The starting design was a 90-residue minibinder modelled against a largely helical face of an Immunity protein 30 domain-containing protein from Gammaproteobacteria.

Target: MENNFANYQIAIPTKYQEKIKKYCSTGGSGIDTFNAPFKRQVDFWFIALCISFKEGLLREKVNDTYNATTAAILSNDSYRVHLMYLIALSDTKDQEILTNSKAIFDICCEYANAGIPYLLELLDDPDQKPIWNIFDYLED

Starting binder: NLVKELIKLVLLVDFDWDFNHPDFEKFKEDKKKSLFDRIAKALGLEDKTEDEKAKALGAKDKKDFLDKLNKKDFGKILYNISKLGIKKEI

This is the structural model for those sequences.
């Protein structure tokens, strides 16, 4: 699927930057999948987006953000782009949204903003390594 | 809800499971099989044969469906599911 988001920035609330880095192996410290289960911040962001929509969290607009990467990186996993279209379509109940890639992307970022603290709380459970907390979540 | 079932499928295959753990591999296979039936049900295909369900989802058969998921090669599956179901949910 063509990536119409390629020129947009994946913007993440600044307050989570340090915690997200803890769970990502980018930067040559990714020697322990058990403690850092995500390869890149975009991988964390996408999982948070999915969890947020699945759990029915309220979309959240955040002004104080940093740019983790361009959304061009989503082209490597084109099913991610396809799912973002489906999420926005389901959210708005309006097929006209399909012609507005910026609106779709903004809706997805707002879902991701709400999902990030939810995912961080799953990962911060001290009883298990972060990877096993994700595994338990998927058993739903 | 079709989109929520698709998200469960995507969460299962999108996450990069770089370590080999037998409990993970068994869990993933069992869940993929379960999701095949759940997605077919969400599309109103409950009364179809397994092969008819697979073909509607863009696979040759259930084995091909599972193989496509394991290889992250499921763009056609998402397209067919969207074509069959998401229009009616709007």
């Amino acid at each position: 699927m063509e990536n119409n988001f390629a020129n947009y920035q994946i913007a993440i609330p600044t307050k989570y930057q340090e915690k997200i880095k803890k769970y990502c192996s980018t930067g040559g410290s990714g020697i322990d999948t058990f403690n850092a289960p995500f390869k890149r911040q975009v991988d964390f962001w996408f999982i948070a987006l999915c969890i947020s929509f699945k759990e029915g969290l309220l979309r959240e607009k955040v002004n104080d953000t940093y740019n983790a990467t361009t959304a061009a990186i989503l082209s490597n996993d084109s099913y991610r782009v396809h799912l973002m279209y489906l999420i926005a379509l389901s959210d708005t109940k309006d097929q006209e949204i399909l012609t507005n890639s910026k609106a779709i992307f903004d809706i997805c970022c707002e879902y991701a903003n709400a999902g990030i603290p939810y995912l961080l709380e799953l990962l911060d459970d001290p009883d298990q390594k972060p990877i096993w907390n994700i595994f338990d979540y998927l058993e739903d | 809800n079709l989109v929520k079932e698709l998200i469960k499928l995507v969460l299962l295959v999108d996450f990069d499971w770089d370590f080999n753990h037998p409990d993970f591999e068994k869990f993933k296979e069992d869940k993929k099989k379960s999701l095949f039936d759940r997605i077919a049900k969400a599309l109103g295909l409950e009364d179809k044969t397994e092969d008819e369900k697979a073909k509607a989802l863009g696979a040759k058969d259930k084995k091909d469906f599972l193989d496509k998921l394991n290889k992250k090669d499921f763009g056609k599956i998402l397209y067919n599911i969207s074509k069959l179901g998401i229009k009616k949910e709007i």

All structures and outcomes here were computed, not measured. Residues belong to the binder unless marked as the target's.

Helix 1 laid I7, V10 and L11 along a hydrophobic surface around target F46, I47, C50 and L83, while D14 paired with target R80. F15, W17, F19, F24 and F27 covered the patch around target I131, F135 and L138, and helix 5 ran past target Y79, H82 and L86.

## Variant 1

D14->E/W17->R/I90->Q scored above the starting design and became the working design. E14 kept the salt bridge to target R80 and the hydrogen bond to target Y79, and its longer side chain reached target I47. It also approached the like-charged target D43, but R17, giving up tryptophan's hydrophobic contacts, paired with that aspartate and may have offset the repulsion. Q90 lost most of the old packing. No single replacement could be credited.

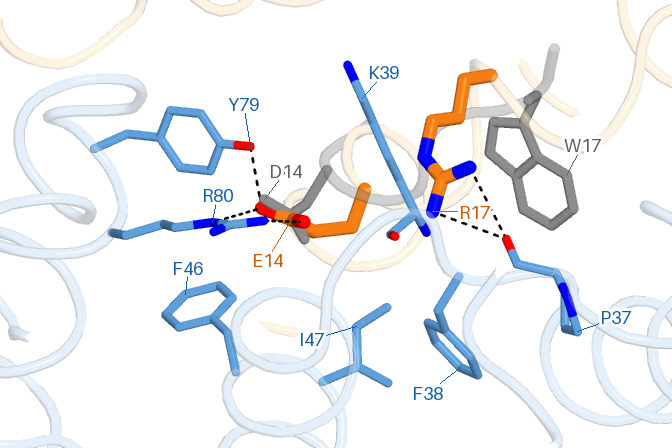
D14->E and W17->R near target F46, I47, Y79 and R80, with old side chains gray, new ones orange and target residues blue. In every panel, a dashed line is a polar contact in that particular model; the text goes by what most predictions agree on, which may be fewer bonds.

## Variant 2

F15->Y/Y79->F scored about level with the working design, which was retained. Y15 exchanged target F38 and I47 for target F135, staying on hydrophobic surface. Binder residue 79 lost its hydroxyl and its contact with target H82. Either both changes were tolerated or their effects cancelled.

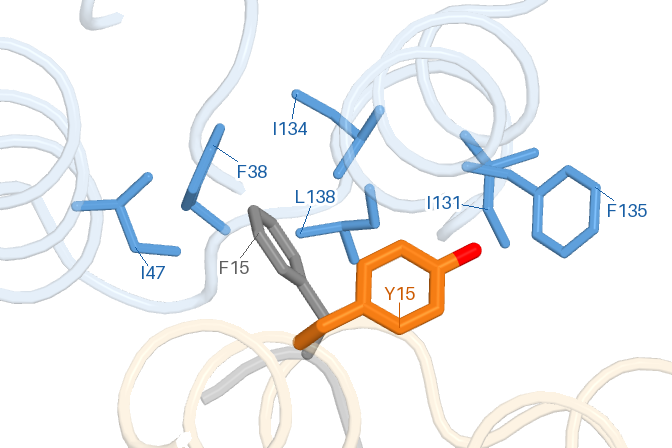
F15->Y among target F38, I47, I134, F135 and L138.

## Variant 3

The predicted effect of E14->H/R17->W/L78->V was strongly negative. H14 lost the polar bonds to target Y79 and R80, and W17 returned to target I131 at the expense of the salt bridge with target D43. The shorter V78 no longer reached target H82. Removing two charge pairs probably contributed to the drop.

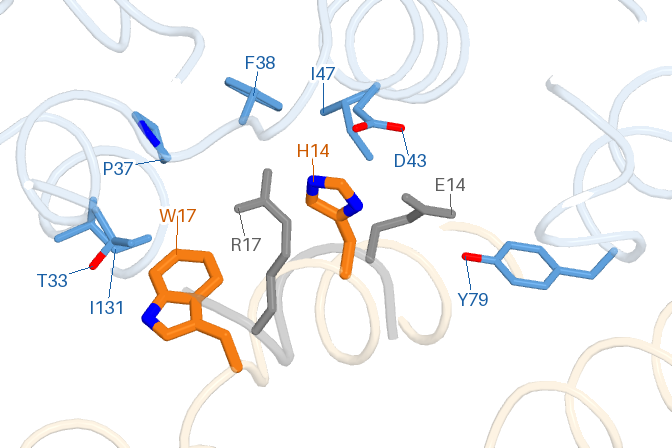
E14->H and R17->W near target D43, I47, Y79 and I131.

## Variant 4

K4->Q/L12->W/E14->Q was far inferior by the score. Q4 gained a hydrogen bond to the backbone of target K54, and W12 rested against target F135 and L138. Q14, similar to glutamate in size but uncharged, bonded to the backbone of target D43 instead of target Y79 and R80. That suggested the charge mattered, although the bulk at 12 may also have hurt.

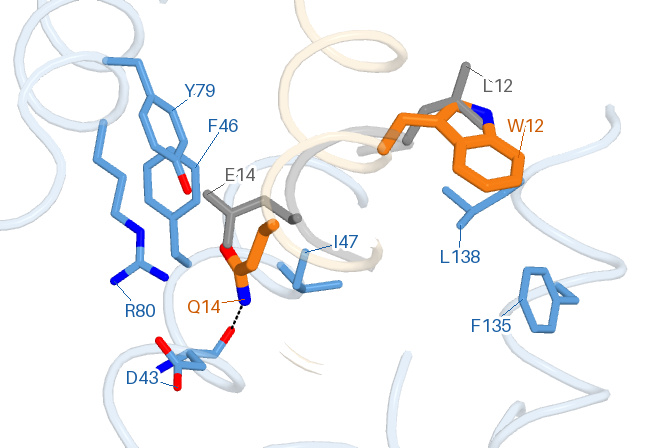
E14->Q and L12->W with target D43, Y79, R80, F135 and L138.

## Variant 5

With E14->P/F15->W, predicted affinity decreased. P14 retained only the contact with target I47, and proline also tends to disturb helices. W15 spread onto target P37 and I131 while leaving target I47 and L138. The larger ring apparently did not compensate for the lost polar bonds.

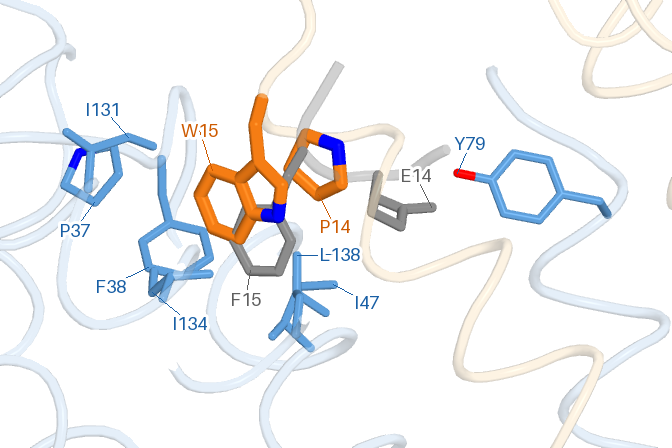
F15->W and E14->P beside target P37, F38, I47 and I131.

## Variant 6

L12->W/D18->V was expected to hurt. Both old side chains had only grazed the target, whereas W12 met target F135 and L138, and V18 met target P37 and F38. However, F27 lost target L138, so tryptophan may have been competing with a neighbor for surface already covered.

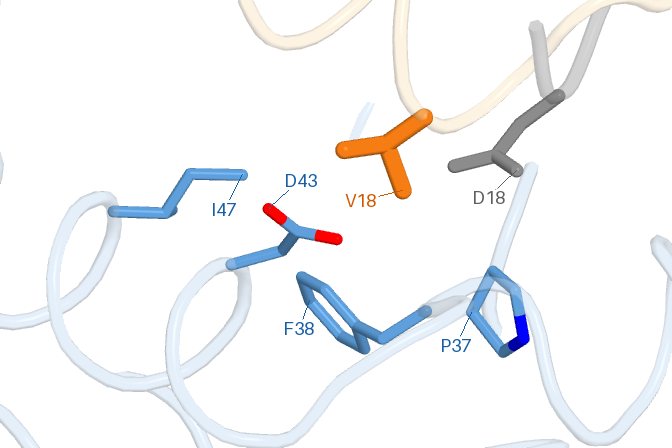
D18->V near target P37 and F38, with the old binder laid onto the new pose.

## Variant 7

E14->L/F74->W scored below the working design. Leucine still touched target I47 but could not make glutamate's polar bonds, and W74 failed to hold phenylalanine's contact with target Y79. That tyrosine thus lost two partners, a plausible cost despite a new salt bridge from K31 to target E139.

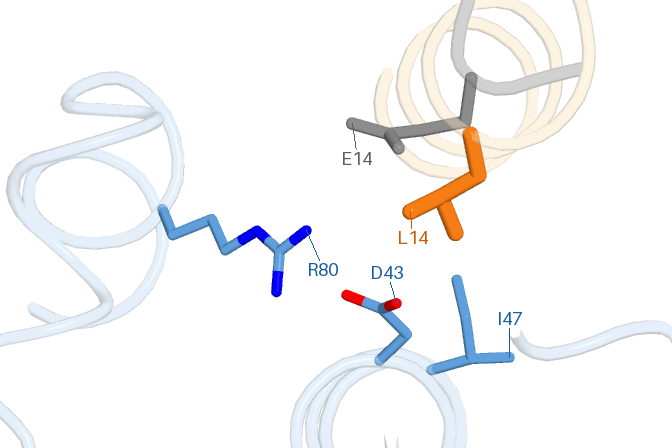
E14->L near target D43, I47 and R80, with the old binder overlaid on the new pose.

## Variant 8

Predicted affinity increased with V10->I/F15->L/G75->Q, and all three were carried forward. I10 brought an extra carbon to the same partners, target F46, Y79 and L83, perhaps filling the space better. L15 kept target F38 and I134 but released target I47 and L138. Where glycine had made no lasting contact, Q75 hydrogen-bonded to target D77 and lay against target Y79. Their separate contributions remained unknown.

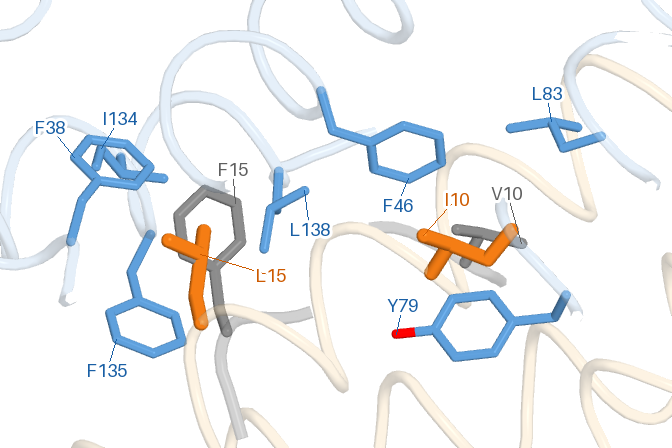
F15->L and V10->I among target F38, F46, Y79, L83 and I134.

## Variant 9

L12->Y/F19->Y/K28->M scored far below the new working design. Y12 added hydrogen bonds to target E139 and the backbone of target L138. Y19 shifted from target F135 toward target T33, while M28 kept lysine's partner. K31 lost its own bond to that same backbone, but the contacts did not explain so large a fall.

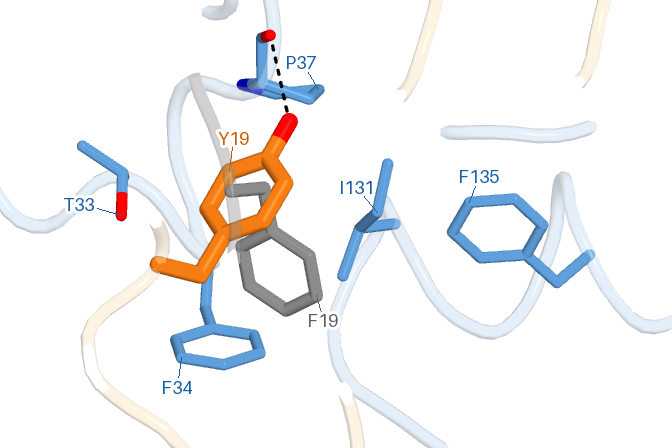
F19->Y beside target T33, F34, I131 and F135.

## Variant 10

I7->M/L11->H/Q75->H was expected to hurt considerably. M7 kept the same neighbors, and H75 moved its hydrogen bond from target D77 to target S78. H11 put a polar ring among target I47, I51 and L138, where leucine had matched the oily surroundings. Burying it without a hydrogen-bond partner was a likely penalty.

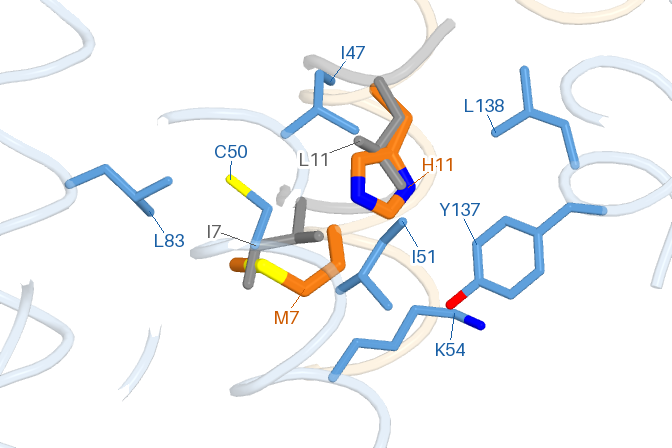
L11->H and I7->M against target I47, C50, I51, K54 and L138.

## Variant 11

For V3->L/H21->L/L78->V, predicted affinity decreased sharply. L3 still touched target F53 and L86, V78 still touched target Y79, and residue 21 moved from target F34 to target I131. F19 also lost target F34. These modest shifts gave no clear explanation, though L78->V had now appeared in two steep declines.

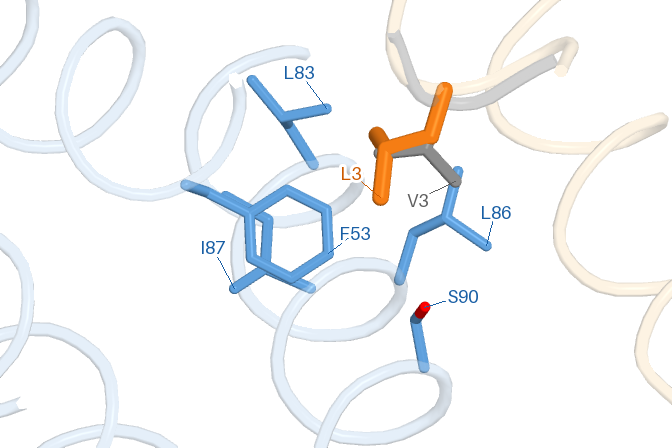
V3->L near target F53, L83 and L86.

## Variant 12

E14->L/L15->K/Y79->Q had a strongly negative predicted effect. The binder could not be placed reliably, so its new contacts were unknown. The replacements removed the acid paired with target R80 and put a charge where leucine had met target F38 and I134, either of which could have been disruptive.

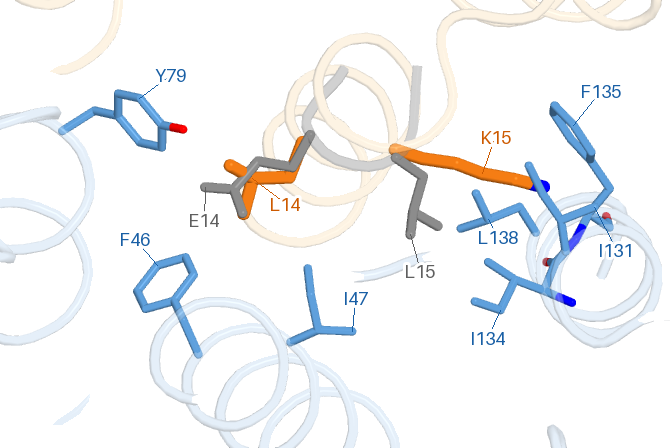
E14->L and L15->K with target F46, I47, Y79 and I134.

## Variant 13

By the score, K31->Y/I86->M was much inferior. Y31 preserved the hydrogen bond to the backbone of target L138 and added packing there. M86 left target H82 and L86 for target L89. The branched isoleucine may have seated helix 5 better, but its role was not isolated.

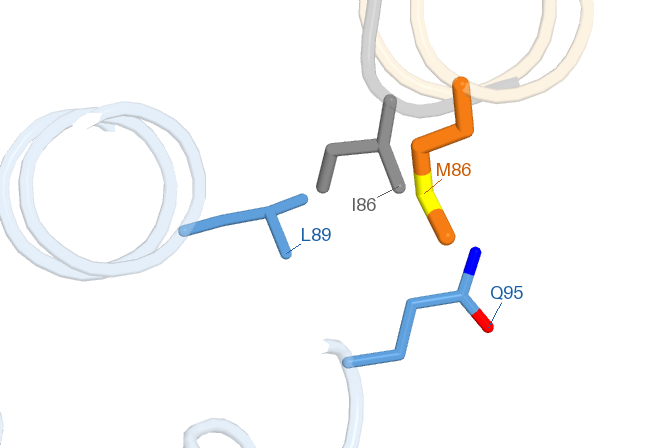
I86->M near target L89 and Q95, with the old binder superimposed on the new pose.

## Variant 14

L12->Y/F19->L/I86->D scored far below the working design, and no trustworthy arrangement of the complex emerged. F19 had spanned target F34, I131 and F135, and I86 had rested on target H82 and L86. Shrinking one and charging the other plausibly weakened two separate patches, with another aromatic at 12 as a further suspect.

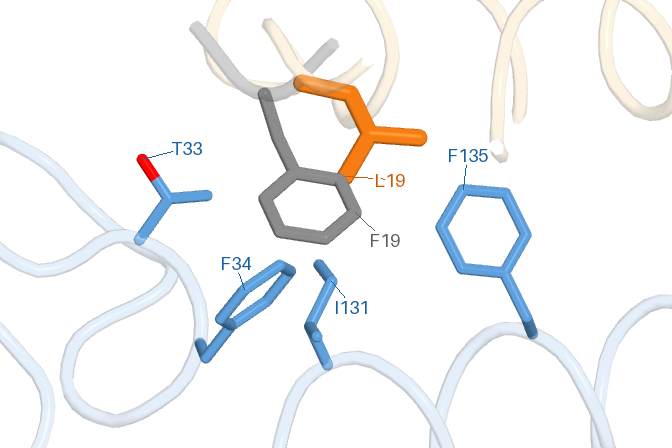
F19->L with target T33, F34, I131 and F135.

## Variant 15

Predicted affinity decreased steeply with E14->T/K31->V/E89->R. The placement was again too uncertain to read. Threonine lacked the reach and charge that glutamate had used at target Y79 and R80, a likely cause. The other replacements also altered interface residues, which had touched target L138, L86 and L89.

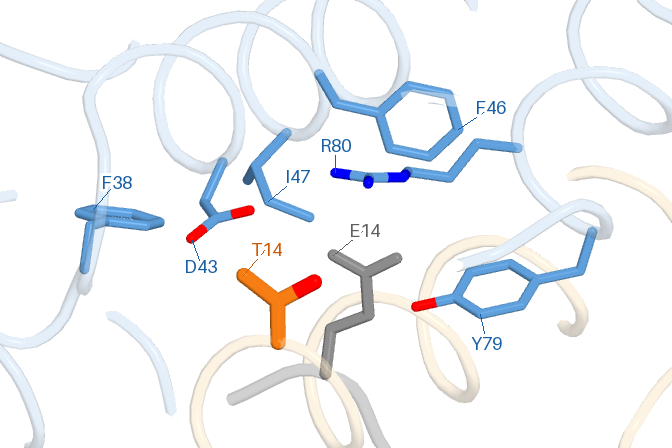
E14->T with target D43, F46, Y79 and R80.

## Variant 16

D18->Y/Y79->K was superior by the score, and both replacements were kept. D18 had hardly reached the target, whereas Y18 lay against target K39 and hydrogen-bonded to target D43 and R80. Its long, hydroxyl-tipped side chain seemed to suit that charged cluster. Binder K79 kept target H82 and added packing with target Y79 and a hydrogen bond to target S78. Either replacement could have driven the gain.

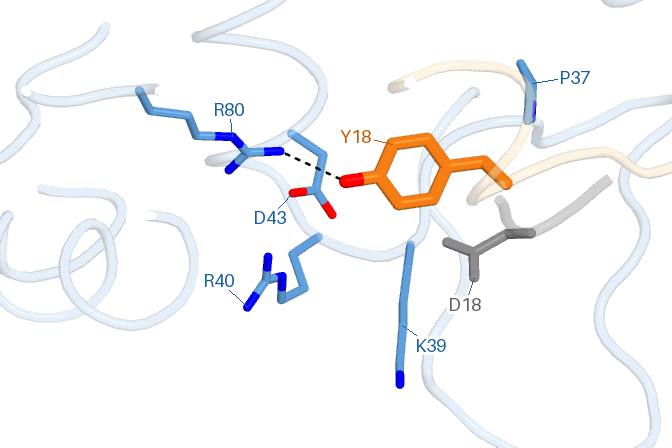
D18->Y among target K39, R40, D43 and R80.

## The resulting design

Variant 16 was the best overall and scored far above the start, with a confidently predicted interface. It combined V10->I/D14->E/F15->L/W17->R/D18->Y/G75->Q/Y79->K/I90->Q.

Final binder: NLVKELIKLILLVELDRYFNHPDFEKFKEDKKKSLFDRIAKALGLEDKTEDEKAKALGAKDKKDFLDKLNKKDFQKILKNISKLGIKKEQ

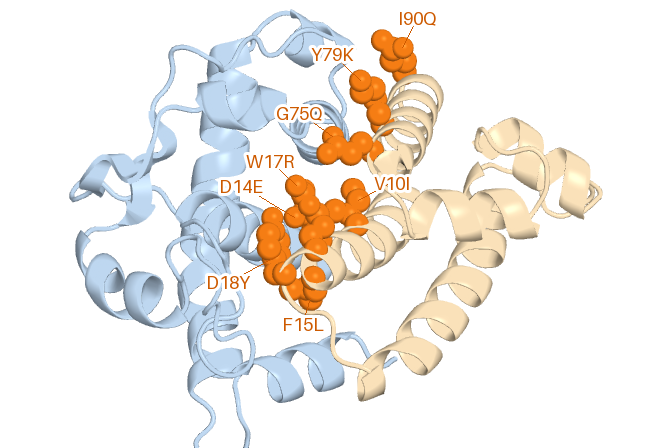
The final complex, with the target pale blue, the binder pale orange and side chains that differ from the start as orange spheres.

## What the predictions favored

Because replacements always came in groups, these positional preferences are inferences. The predictions favored aliphatic side chains at binder positions 7, 10, 11 and 15, facing the hydrophobic surface around target F46, I47, C50, L83 and L138. Phenylalanines at 19, 24 and 27 covered the adjoining patch around target I131 and F135.

The clearest polar preference was glutamate at 14, bonded to target Y79 and R80, with arginine at 17 and tyrosine at 18 engaging nearby charges. On helix 5, the favored pattern combined hydrophobic F74, L78 and I86 with long polar side chains at 75 and 79 that reached target D77 and S78.

The changes to avoid, going by the lower-scoring variants, were removing the acid at 14, putting histidine at 11 or a charge at 15, adding an aromatic at 12, shortening L78, and replacing F19, K31 or I86. Extra contacts elsewhere did not rescue any variant that gave up the salt bridge to target R80.